A loop tyrosine stands out at one edge of this site on an anti-anti-sigma factor from Pseudonocardiaceae. Beside it lie an aspartate, a serine and a largely hydrophobic helical surface, all facing an 84-residue helical minibinder. Nothing here has been assayed, so every structure and every effect on binding is a model's prediction.

Target sequence: MIGSAALTLTTTFALATVHVVLAGDLAYDTADALLGEVTTALGADGVREVRLDCADVTFCDSYGLATLLMVHRRVTEADLVLHLENRPAPIARLLLRTNTHPHFASPPVRVVDN

Starting binder: SLEQANSFVEAAETLIYLLEEVIPRMEGTEKKDFVKGNKKVLKKLEKKLKEVKKQKKAGTVDPAKTYDEVRQLFNKIDALIAGN

Predicted complex (target, then binder):
């Protein structure tokens, strides 16, 4: 099957946070870019957390899942926190069907400090 | 390319490790057919990864063949996830 070959990654840094916005297909022909983007970002000084915003991900296959797992491993081995945010149906369904969603359990939501 | 083949091997190892952790807990549940089908694919994937590791040590890895073979195994996992 010819799937979309496009994945757009937009990375921004704010203080100790790397924010990566994903749009498009997270699959065998695109997902390596995500691993590379995160690996490069982890080399920056002062990073404490990585946030992946997945709201605009339109497709995710099992290779995409494996890539998310590798990203999680890289981030946690660096003693950082990974947030897998805004999980659309393609990602949420895949995590549920493979029973892998516990690996992406969100850290505690920030307590309202007001 | 060799870099792409290495990425596929790492992705396969990661998925195998994860599924081996979770599959036993899914036996006897509504996901039993997924468990049975994935066990077969996982065995093939593990065998292939052992072969690739030997080839890497011996300097005989064929990156294009490795990419194709691992890609086909991921396709089988995708089919099982879809419920076919």
């Amino acid at each position: 099957m010819i799937g979309s070959a496009a994945l757009t990654l937009t990375t921004t840094f704010a203080l100790a946070t790397v924010h990566v916005v994903l749009a498009g297909d997270l699959a065998y022909d695109t997902a390596d870019a995500l691993l590379g983007e995160v690996t490069t970002a982890l080399g920056a000084d002062g990073v404490r957390e990585v946030r992946l915003d997945c709201a605009d991900v339109t497709f995710c296959d099992s290779y995409g899942l494996a890539t998310l797992l590798m990203v999680h491993r890289r981030v946690t081995e660096a003693d950082l926190v990974l947030h897998l945010e805004n999980r659309p149906a393609p990602i949420a369904r895949l995590l549920l069907r493979t029973n892998t969603h516990p690996h992406f359990a969100s850290p505690p939501v920030r307590v309202v400090d007001n | 390319s060799l870099e792409q083949a290495n990425s596929f091997v790492e992705a396969a190892e990661t998925l195998i490790y994860l599924l081996e952790e979770v599959i036993p807990r899914m036996e006897g549940t509504e996901k039993k057919d997924f468990v049975k089908g994935n066990k077969k694919v996982l065995k093939k994937l593990e065998k292939k990864l052992k072969e690739v590791k030997k080839q890497k040590k011996a300097g005989t890895v064929d990156p294009a063949k490795t990419y194709d073979e691992v890609r086909q195994l991921f396709n089988k996992i995708d089919a099982l996830i879809a419920g076919n």

At the start, the binder's first helix lays Phe8, Ala11, Thr14 and Leu18 along a target surface that includes Tyr63, Leu69 and Met70, while its Glu10 pairs with target Arg74. On the binder's third helix, Arg71 rests against that loop tyrosine, Tyr28, Phe74 and Asp78 hydrogen-bond to target Ser62, and Ile81 meets target Leu94, Arg97 and Thr98. All substitutions are in the binder, and each variant is made from and compared with the incumbent, the best design so far.

Variant 1 puts leucine in place of Val22, tyrosine in place of Met26, glutamine in place of Phe34 and tyrosine in place of Asp78, and is predicted to bind worse. The first three positions originally lie near the target's Arg97 to Asn99 stretch, and Asp78 bonds to target Ser62. The model cannot place this variant reliably, so the cause is unclear.

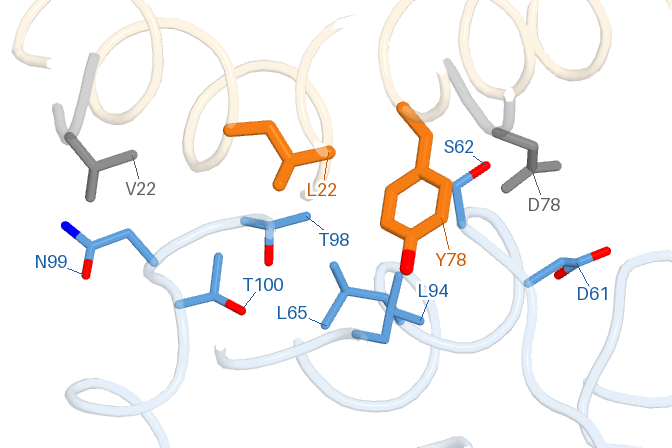
Tyrosine in place of Asp78 and leucine in place of Val22 are overlaid on the earlier pose near target Asp61, Ser62 and Thr98, with old side chains gray, new ones orange and target residues blue. Dashes in these pictures mark polar contacts in a single prediction; the description keeps to bonds found in a majority of the models.

With only tyrosine in place of Asp78, variant 2 is predicted to bind about as well as the incumbent. The hydrogen bonds to target Ser62 go, but so does a negative charge close to target Asp61, and the ring settles against target Phe59, Asp61 and Leu94. These losses and gains may roughly cancel.

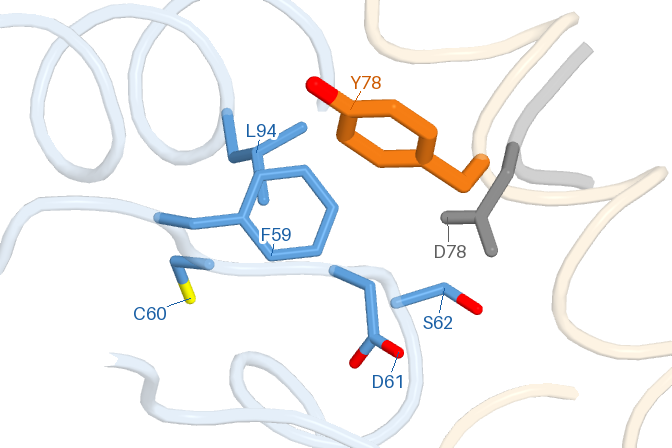
Tyrosine in place of Asp78 is shown with target Phe59, Asp61, Ser62 and Leu94.

Variant 3 has tyrosine in place of Arg71 and is predicted to bind worse. Both side chains lean on target Tyr28, so the contacts do not explain the difference. Possibly a positive charge is better suited to a target loop that also carries Asp29.

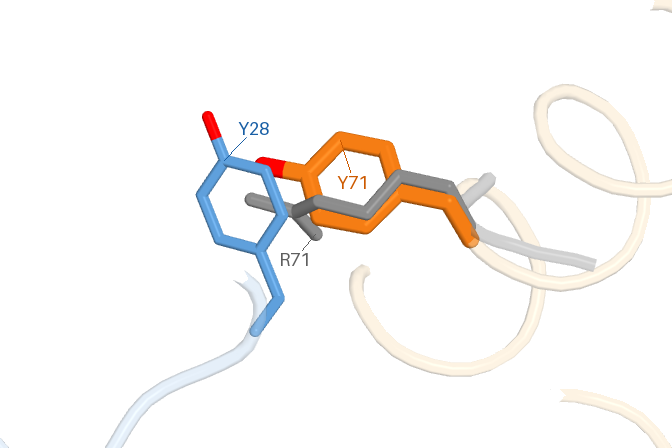
Tyrosine in place of Arg71 appears beside target Tyr28.

Leucine in place of Gln4, glutamine in place of Leu18, proline in place of Phe34 and histidine in place of Phe74 make variant 4, which is predicted to bind far worse. No dependable pose emerges. Glutamine makes a hydrophobic contact with target Leu69 polar, and proline could disrupt the binder's second helix, but neither is tested alone.

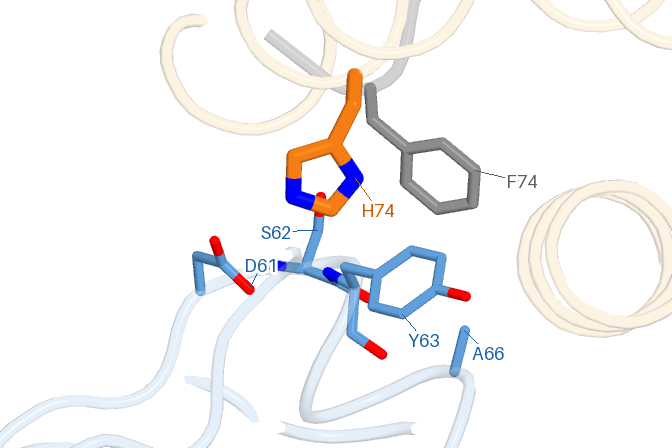
Histidine in place of Phe74 is drawn with target Asp61, Ser62, Tyr63 and Ala66.

Variant 5, with lysine in place of Asp78, is predicted to bind far worse. Reversing a charge next to target Asp61 looks attractive on paper, yet the model finds no convincing complex. Lysine may give up the bonds to target Ser62 without supplying the compensating surface that tyrosine offers.

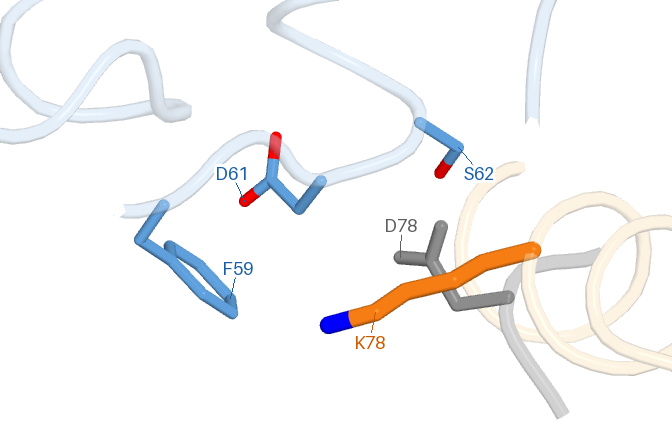
Lysine in place of Asp78 is shown with target Phe59, Asp61 and Ser62.

Variant 6 combines phenylalanine in place of Leu18, tyrosine in place of Leu19, alanine in place of Val22 and methionine in place of Phe34, and predicted binding is essentially unchanged. Binder Phe18 keeps the contact with target Leu69 and trades target Thr100 for His72 and His103. The other three new residues meet target Thr98, Asn99 and Arg97, respectively. These added contacts bring no net advantage, and the starting design stays the incumbent.

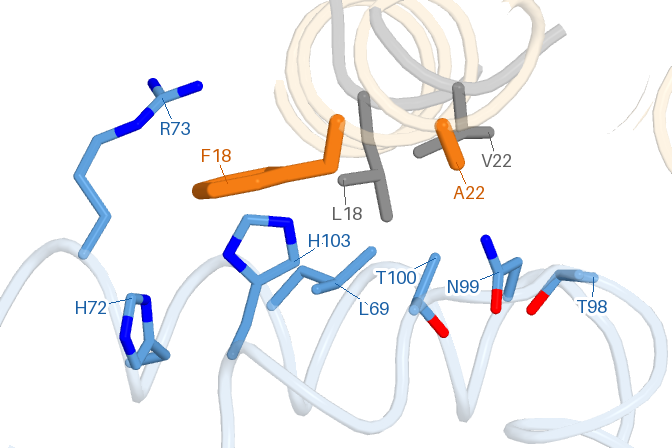
Phenylalanine in place of Leu18 and alanine in place of Val22 appear with target Leu69, His72, Asn99 and His103.

Glutamate in place of Tyr17 leaves variant 7's predecessor aside only in sequence order, so first comes the combination: arginine in place of Tyr17, valine in place of Lys31, tryptophan in place of Arg71 and asparagine in place of Asp78 make variant 7, predicted to bind far worse. Its placement is too uncertain for contacts to be read. The substitutions alter partners of both target Tyr28 and Ser62 and put a positive charge near target Arg73, and any of these could contribute.

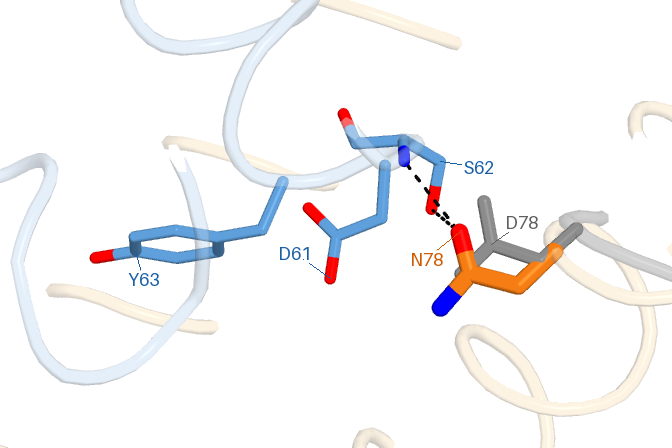
Asparagine in place of Asp78 is drawn with target Asp61, Ser62 and Tyr63.

Variant 8 carries only glutamate in place of Tyr17 and is predicted to bind much like the incumbent. Where the tyrosine merely grazes target Arg73, glutamate forms a salt bridge, and binder Thr14 gains a hydrogen bond to the same arginine. The cost of taking these charged groups away from water may offset their pairing. The substitution is not kept.

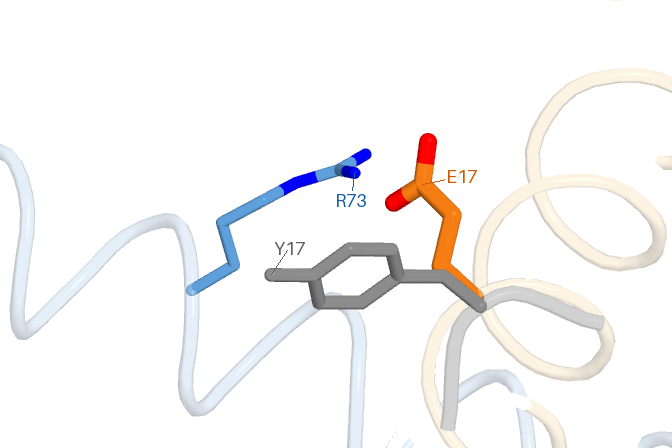
Glutamate in place of Tyr17 appears beside target Arg73.

In variant 9, methionine in place of Ser7, arginine in place of Met26, glutamate in place of Asp78 and threonine in place of Ile81 give a design predicted to bind far worse. There is no trustworthy pose to inspect. Glutamate retains the negative charge near target Asp61 while changing the reach toward Ser62, and threonine offers target Leu94 less hydrophobic surface, though the four effects cannot be separated.

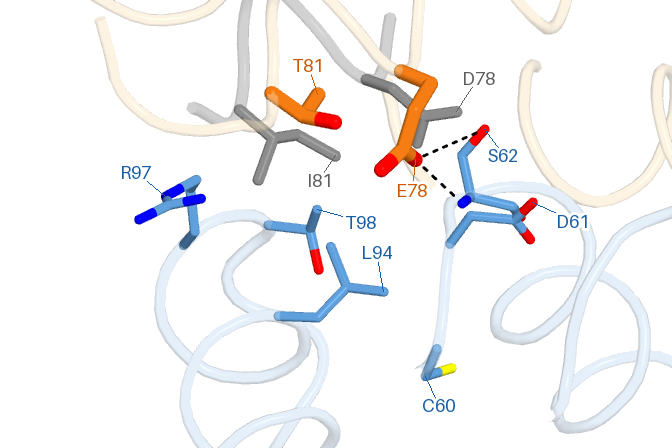
Glutamate in place of Asp78 and threonine in place of Ile81 are shown with target Asp61, Ser62, Leu94 and Arg97.

Variant 10 puts proline in place of Asp78 and is predicted to bind far worse. The model settles on no clear arrangement. Proline cannot reproduce aspartate's side-chain bonds to target Ser62 and, lacking a backbone amide hydrogen, probably also distorts the binder's third helix.

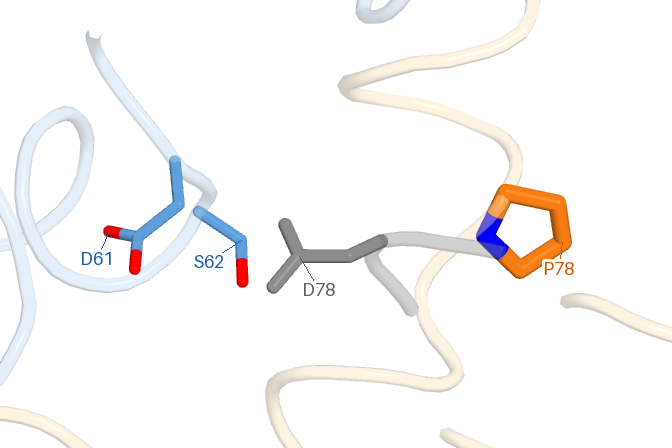
Proline in place of Asp78 is overlaid on the earlier pose beside target Asp61 and Ser62.

With serine in place of Ile81, variant 11 is predicted to bind far worse. Isoleucine fits against target Leu94, Arg97 and Thr98, whereas the serine variant cannot be docked with confidence. Since serine has the same backbone groups available for bonding to target Arg97, the likely loss is hydrophobic bulk.

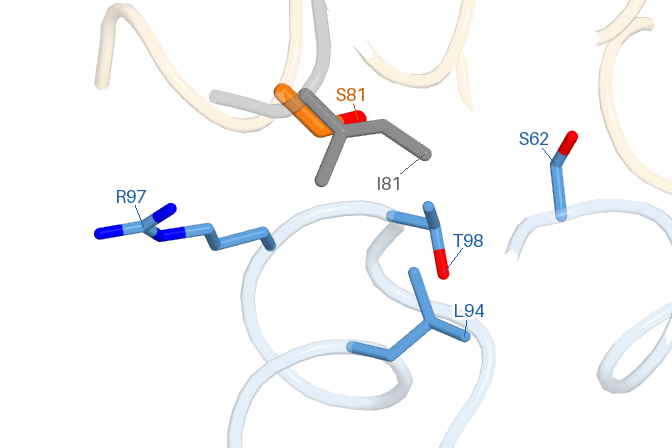
Serine in place of Ile81 is overlaid on the earlier pose with target Leu94, Arg97 and Thr98.

Variant 12 has lysine in place of Phe74 and is predicted to bind far better. The phenylalanine sits against target Ser62, Tyr63 and Ala66, while lysine runs alongside target Tyr28 and Tyr63 and forms a salt bridge with Asp61. Its hydrocarbon stem plausibly suits the rings as its charged tip satisfies the acid. The whole binder also shifts: its Thr14 and Leu15 gain contact with target Tyr63, its Glu10 and Ala11 leave target Met70, and the salt bridge to target Arg74 opens. Some of the benefit may come from this repositioning. Variant 12 becomes the incumbent, carrying Lys74 forward.

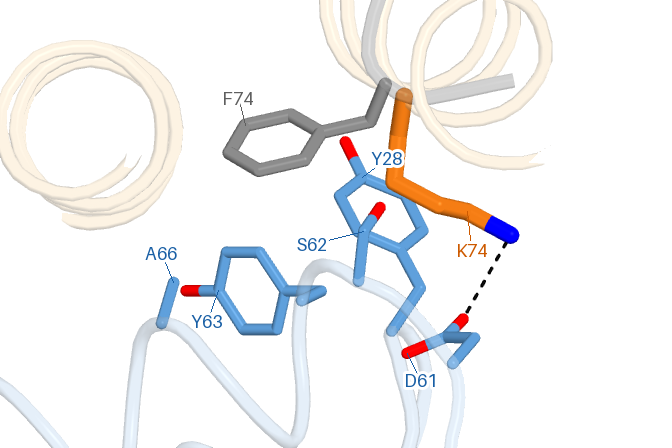
Lysine in place of Phe74 is drawn with target Tyr28, Asp61, Ser62 and Tyr63.

Glutamine in place of Met26 gives variant 13, predicted to bind far worse. Methionine only brushes target Arg97, Thr98 and Asn99, and glutamine does contact Asn99, so the local picture explains little. Farther away, binder Tyr17 loses target Met70 and Arg73, and binder Arg71 loses a salt bridge to target Asp29, although binder Glu10 regains target Arg74. The substitution may change how the whole binder sits.

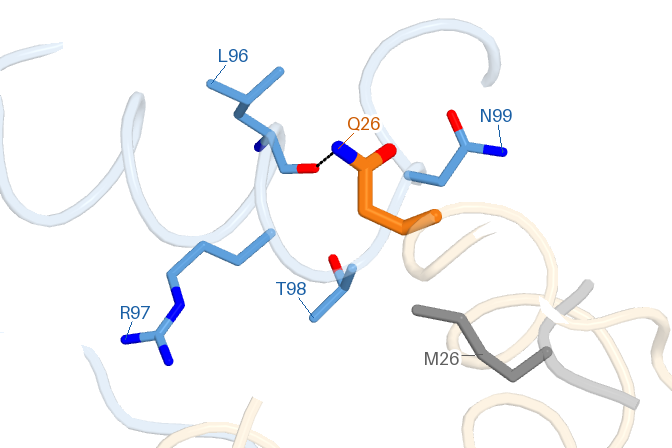
Glutamine in place of Met26 appears near target Arg97, Thr98 and Asn99, with the old binder overlaid on the new pose.

Variant 14 brings aspartate in place of Leu15, leucine in place of Arg25, methionine in place of Tyr67 and tyrosine in place of Arg71, and is predicted to bind far worse. Binder positions 67 and 71 both let go of target Tyr28 and Asp29. Binder Asp15 exchanges packing against target Tyr63 for a hydrogen bond to Ser62, while binder Leu25 stays against target Asn99 but no longer hydrogen-bonds to His103. Losing contact with both target tyrosines is a plausible cause.

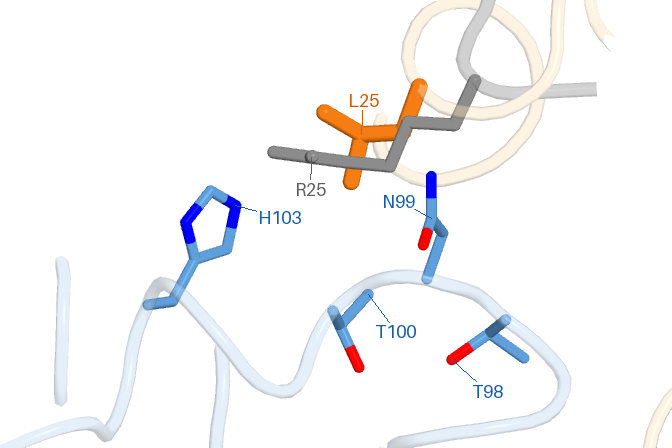
Leucine in place of Arg25 is shown with target Asn99, Thr100 and His103.

Variant 15 brings alanine in place of Ser7, phenylalanine in place of both Leu18 and Met26, and isoleucine in place of Val70, and is predicted to bind better. Binder Phe18 keeps target Leu65 and Ala66 and reaches Leu69 instead of Ser62, a fittingly hydrophobic setting for a ring. Binder Phe26 lies more firmly on target Thr98 and Asn99 than methionine does. Ile70 preserves the binder's contact with target Tyr28, and binder Ala7 has no lasting partner. The salt bridge to target Arg74 returns as the one to target Asp29 goes. Fuller packing by the two rings may explain the gain, but no substitution is isolated, and all four pass into the new incumbent.

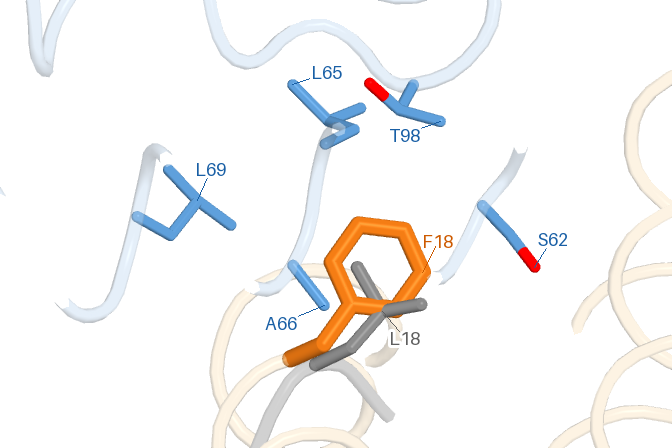
Phenylalanine in place of Leu18 is drawn with target Leu65, Ala66 and Leu69.

For variant 16, histidine in place of Thr29 makes no appreciable difference to predicted binding. This binder loop position has no consistent contact with the target in either form, and the incumbent stands.

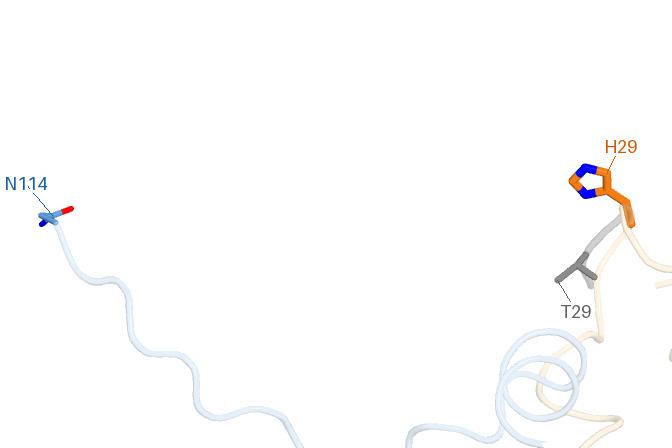
Histidine in place of Thr29 is shown with target Asn114.

Tryptophan in place of Tyr67, valine in place of Arg71, tyrosine in place of Lys74 and threonine in place of Asp78 make variant 17, predicted to bind far worse. Binder Tyr74 keeps much of lysine's packing but offers target Asp61 a hydrogen bond instead of a salt bridge. Binder Trp67 still touches target Tyr28 yet loses the hydrogen bonds to that loop, and binder positions 70 and 71 lose the ring altogether. Thr78 retains only part of the binder's bonding to target Ser62. The damage is probably shared along the third helix.

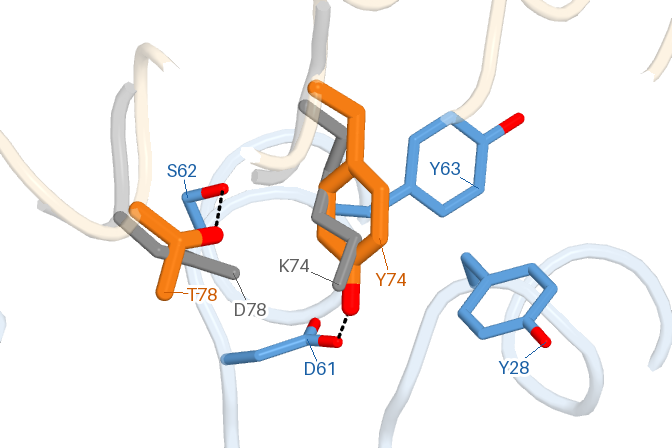
Tyrosine in place of Lys74 and threonine in place of Asp78 appear with target Tyr28, Asp61, Ser62 and Tyr63.

Variant 18 has leucine in place of Arg25 alone and is predicted to bind about as well as the incumbent. Hydrogen bonds to target His103 and the Asn99 backbone disappear while packing against Asn99 remains, so those bonds seem dispensable. This suggests that variant 14 suffers from its other substitutions, although the background differs. The incumbent keeps Arg25.

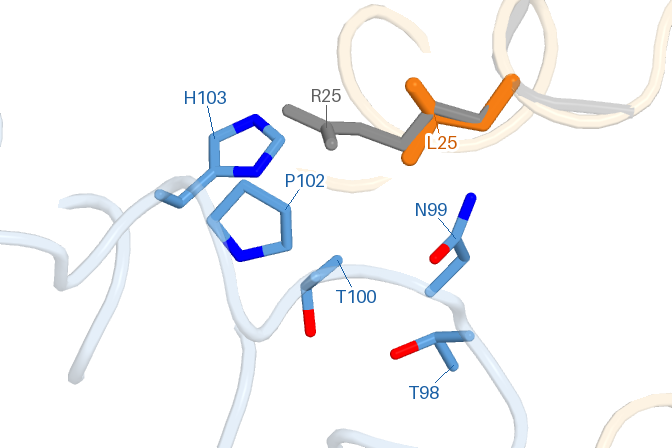
Leucine in place of Arg25 is drawn with target Asn99, Pro102 and His103.

Variant 19 puts aspartate in place of Glu10, phenylalanine in place of Tyr17, leucine in place of Tyr67 and methionine in place of Asp78, and is predicted to bind far worse. Without a credible pose, only the old contacts offer clues. The shorter acid may not reach target Arg74, leucine has no hydroxyl for target Asp29, and methionine is a poor hydrogen-bond partner for target Ser62.

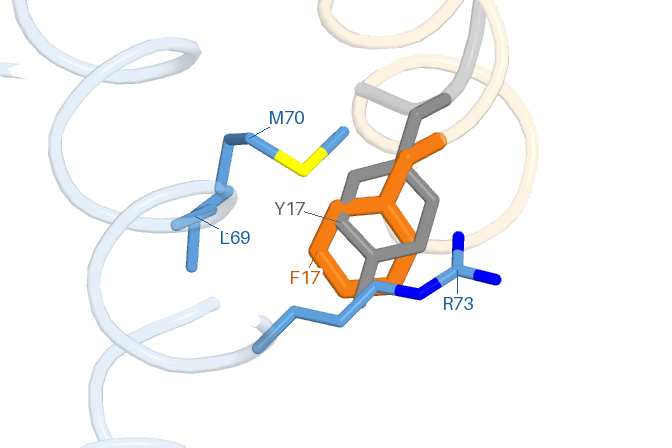
Phenylalanine in place of Tyr17 is shown with target Leu69, Met70 and Arg73.

The best design overall is variant 15, which has a confidently modelled interface and is predicted to bind far better than the start. It differs from the starting binder in carrying Ala7, Phe18, Phe26, Ile70 and Lys74.

Final binder: SLEQANAFVEAAETLIYFLEEVIPRFEGTEKKDFVKGNKKVLKKLEKKLKEVKKQKKAGTVDPAKTYDEIRQLKNKIDALIAGN

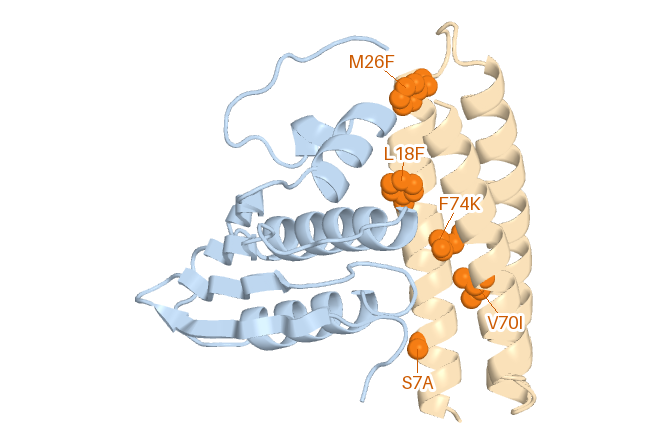
The whole final complex shows the target in pale blue and the binder in pale orange, with side chains that differ from the start as orange spheres.

For this target, the predictions favor a third helix with lysine at binder position 74, lying along target Tyr28 and Tyr63 and pairing with Asp61. Around it, they favor binder Tyr67, Ile70 and Arg71 against the target's Tyr28 loop, and hydrophobic bulk at binder position 81 against target Arg97 and Thr98. Binder position 78 does well with aspartate bonded to target Ser62, and tyrosine is an even trade in the starting background. On the binder's first helix, the favored combination has phenylalanines at 18 and 26, covering the target's Leu65, Ala66 and Leu69 patch and its Thr98 and Asn99, though their support comes only from grouped substitutions.

In the binder, the predictions argue against lysine or proline at 78, serine at 81, glutamine at 26 and tyrosine at 71, and against combinations that strip contacts from the target's Tyr28 loop. Binder positions 17, 25 and 29 tolerate the single substitutions tried, and at the first two, gaining a salt bridge or losing hydrogen bonds leaves predicted binding about where it was.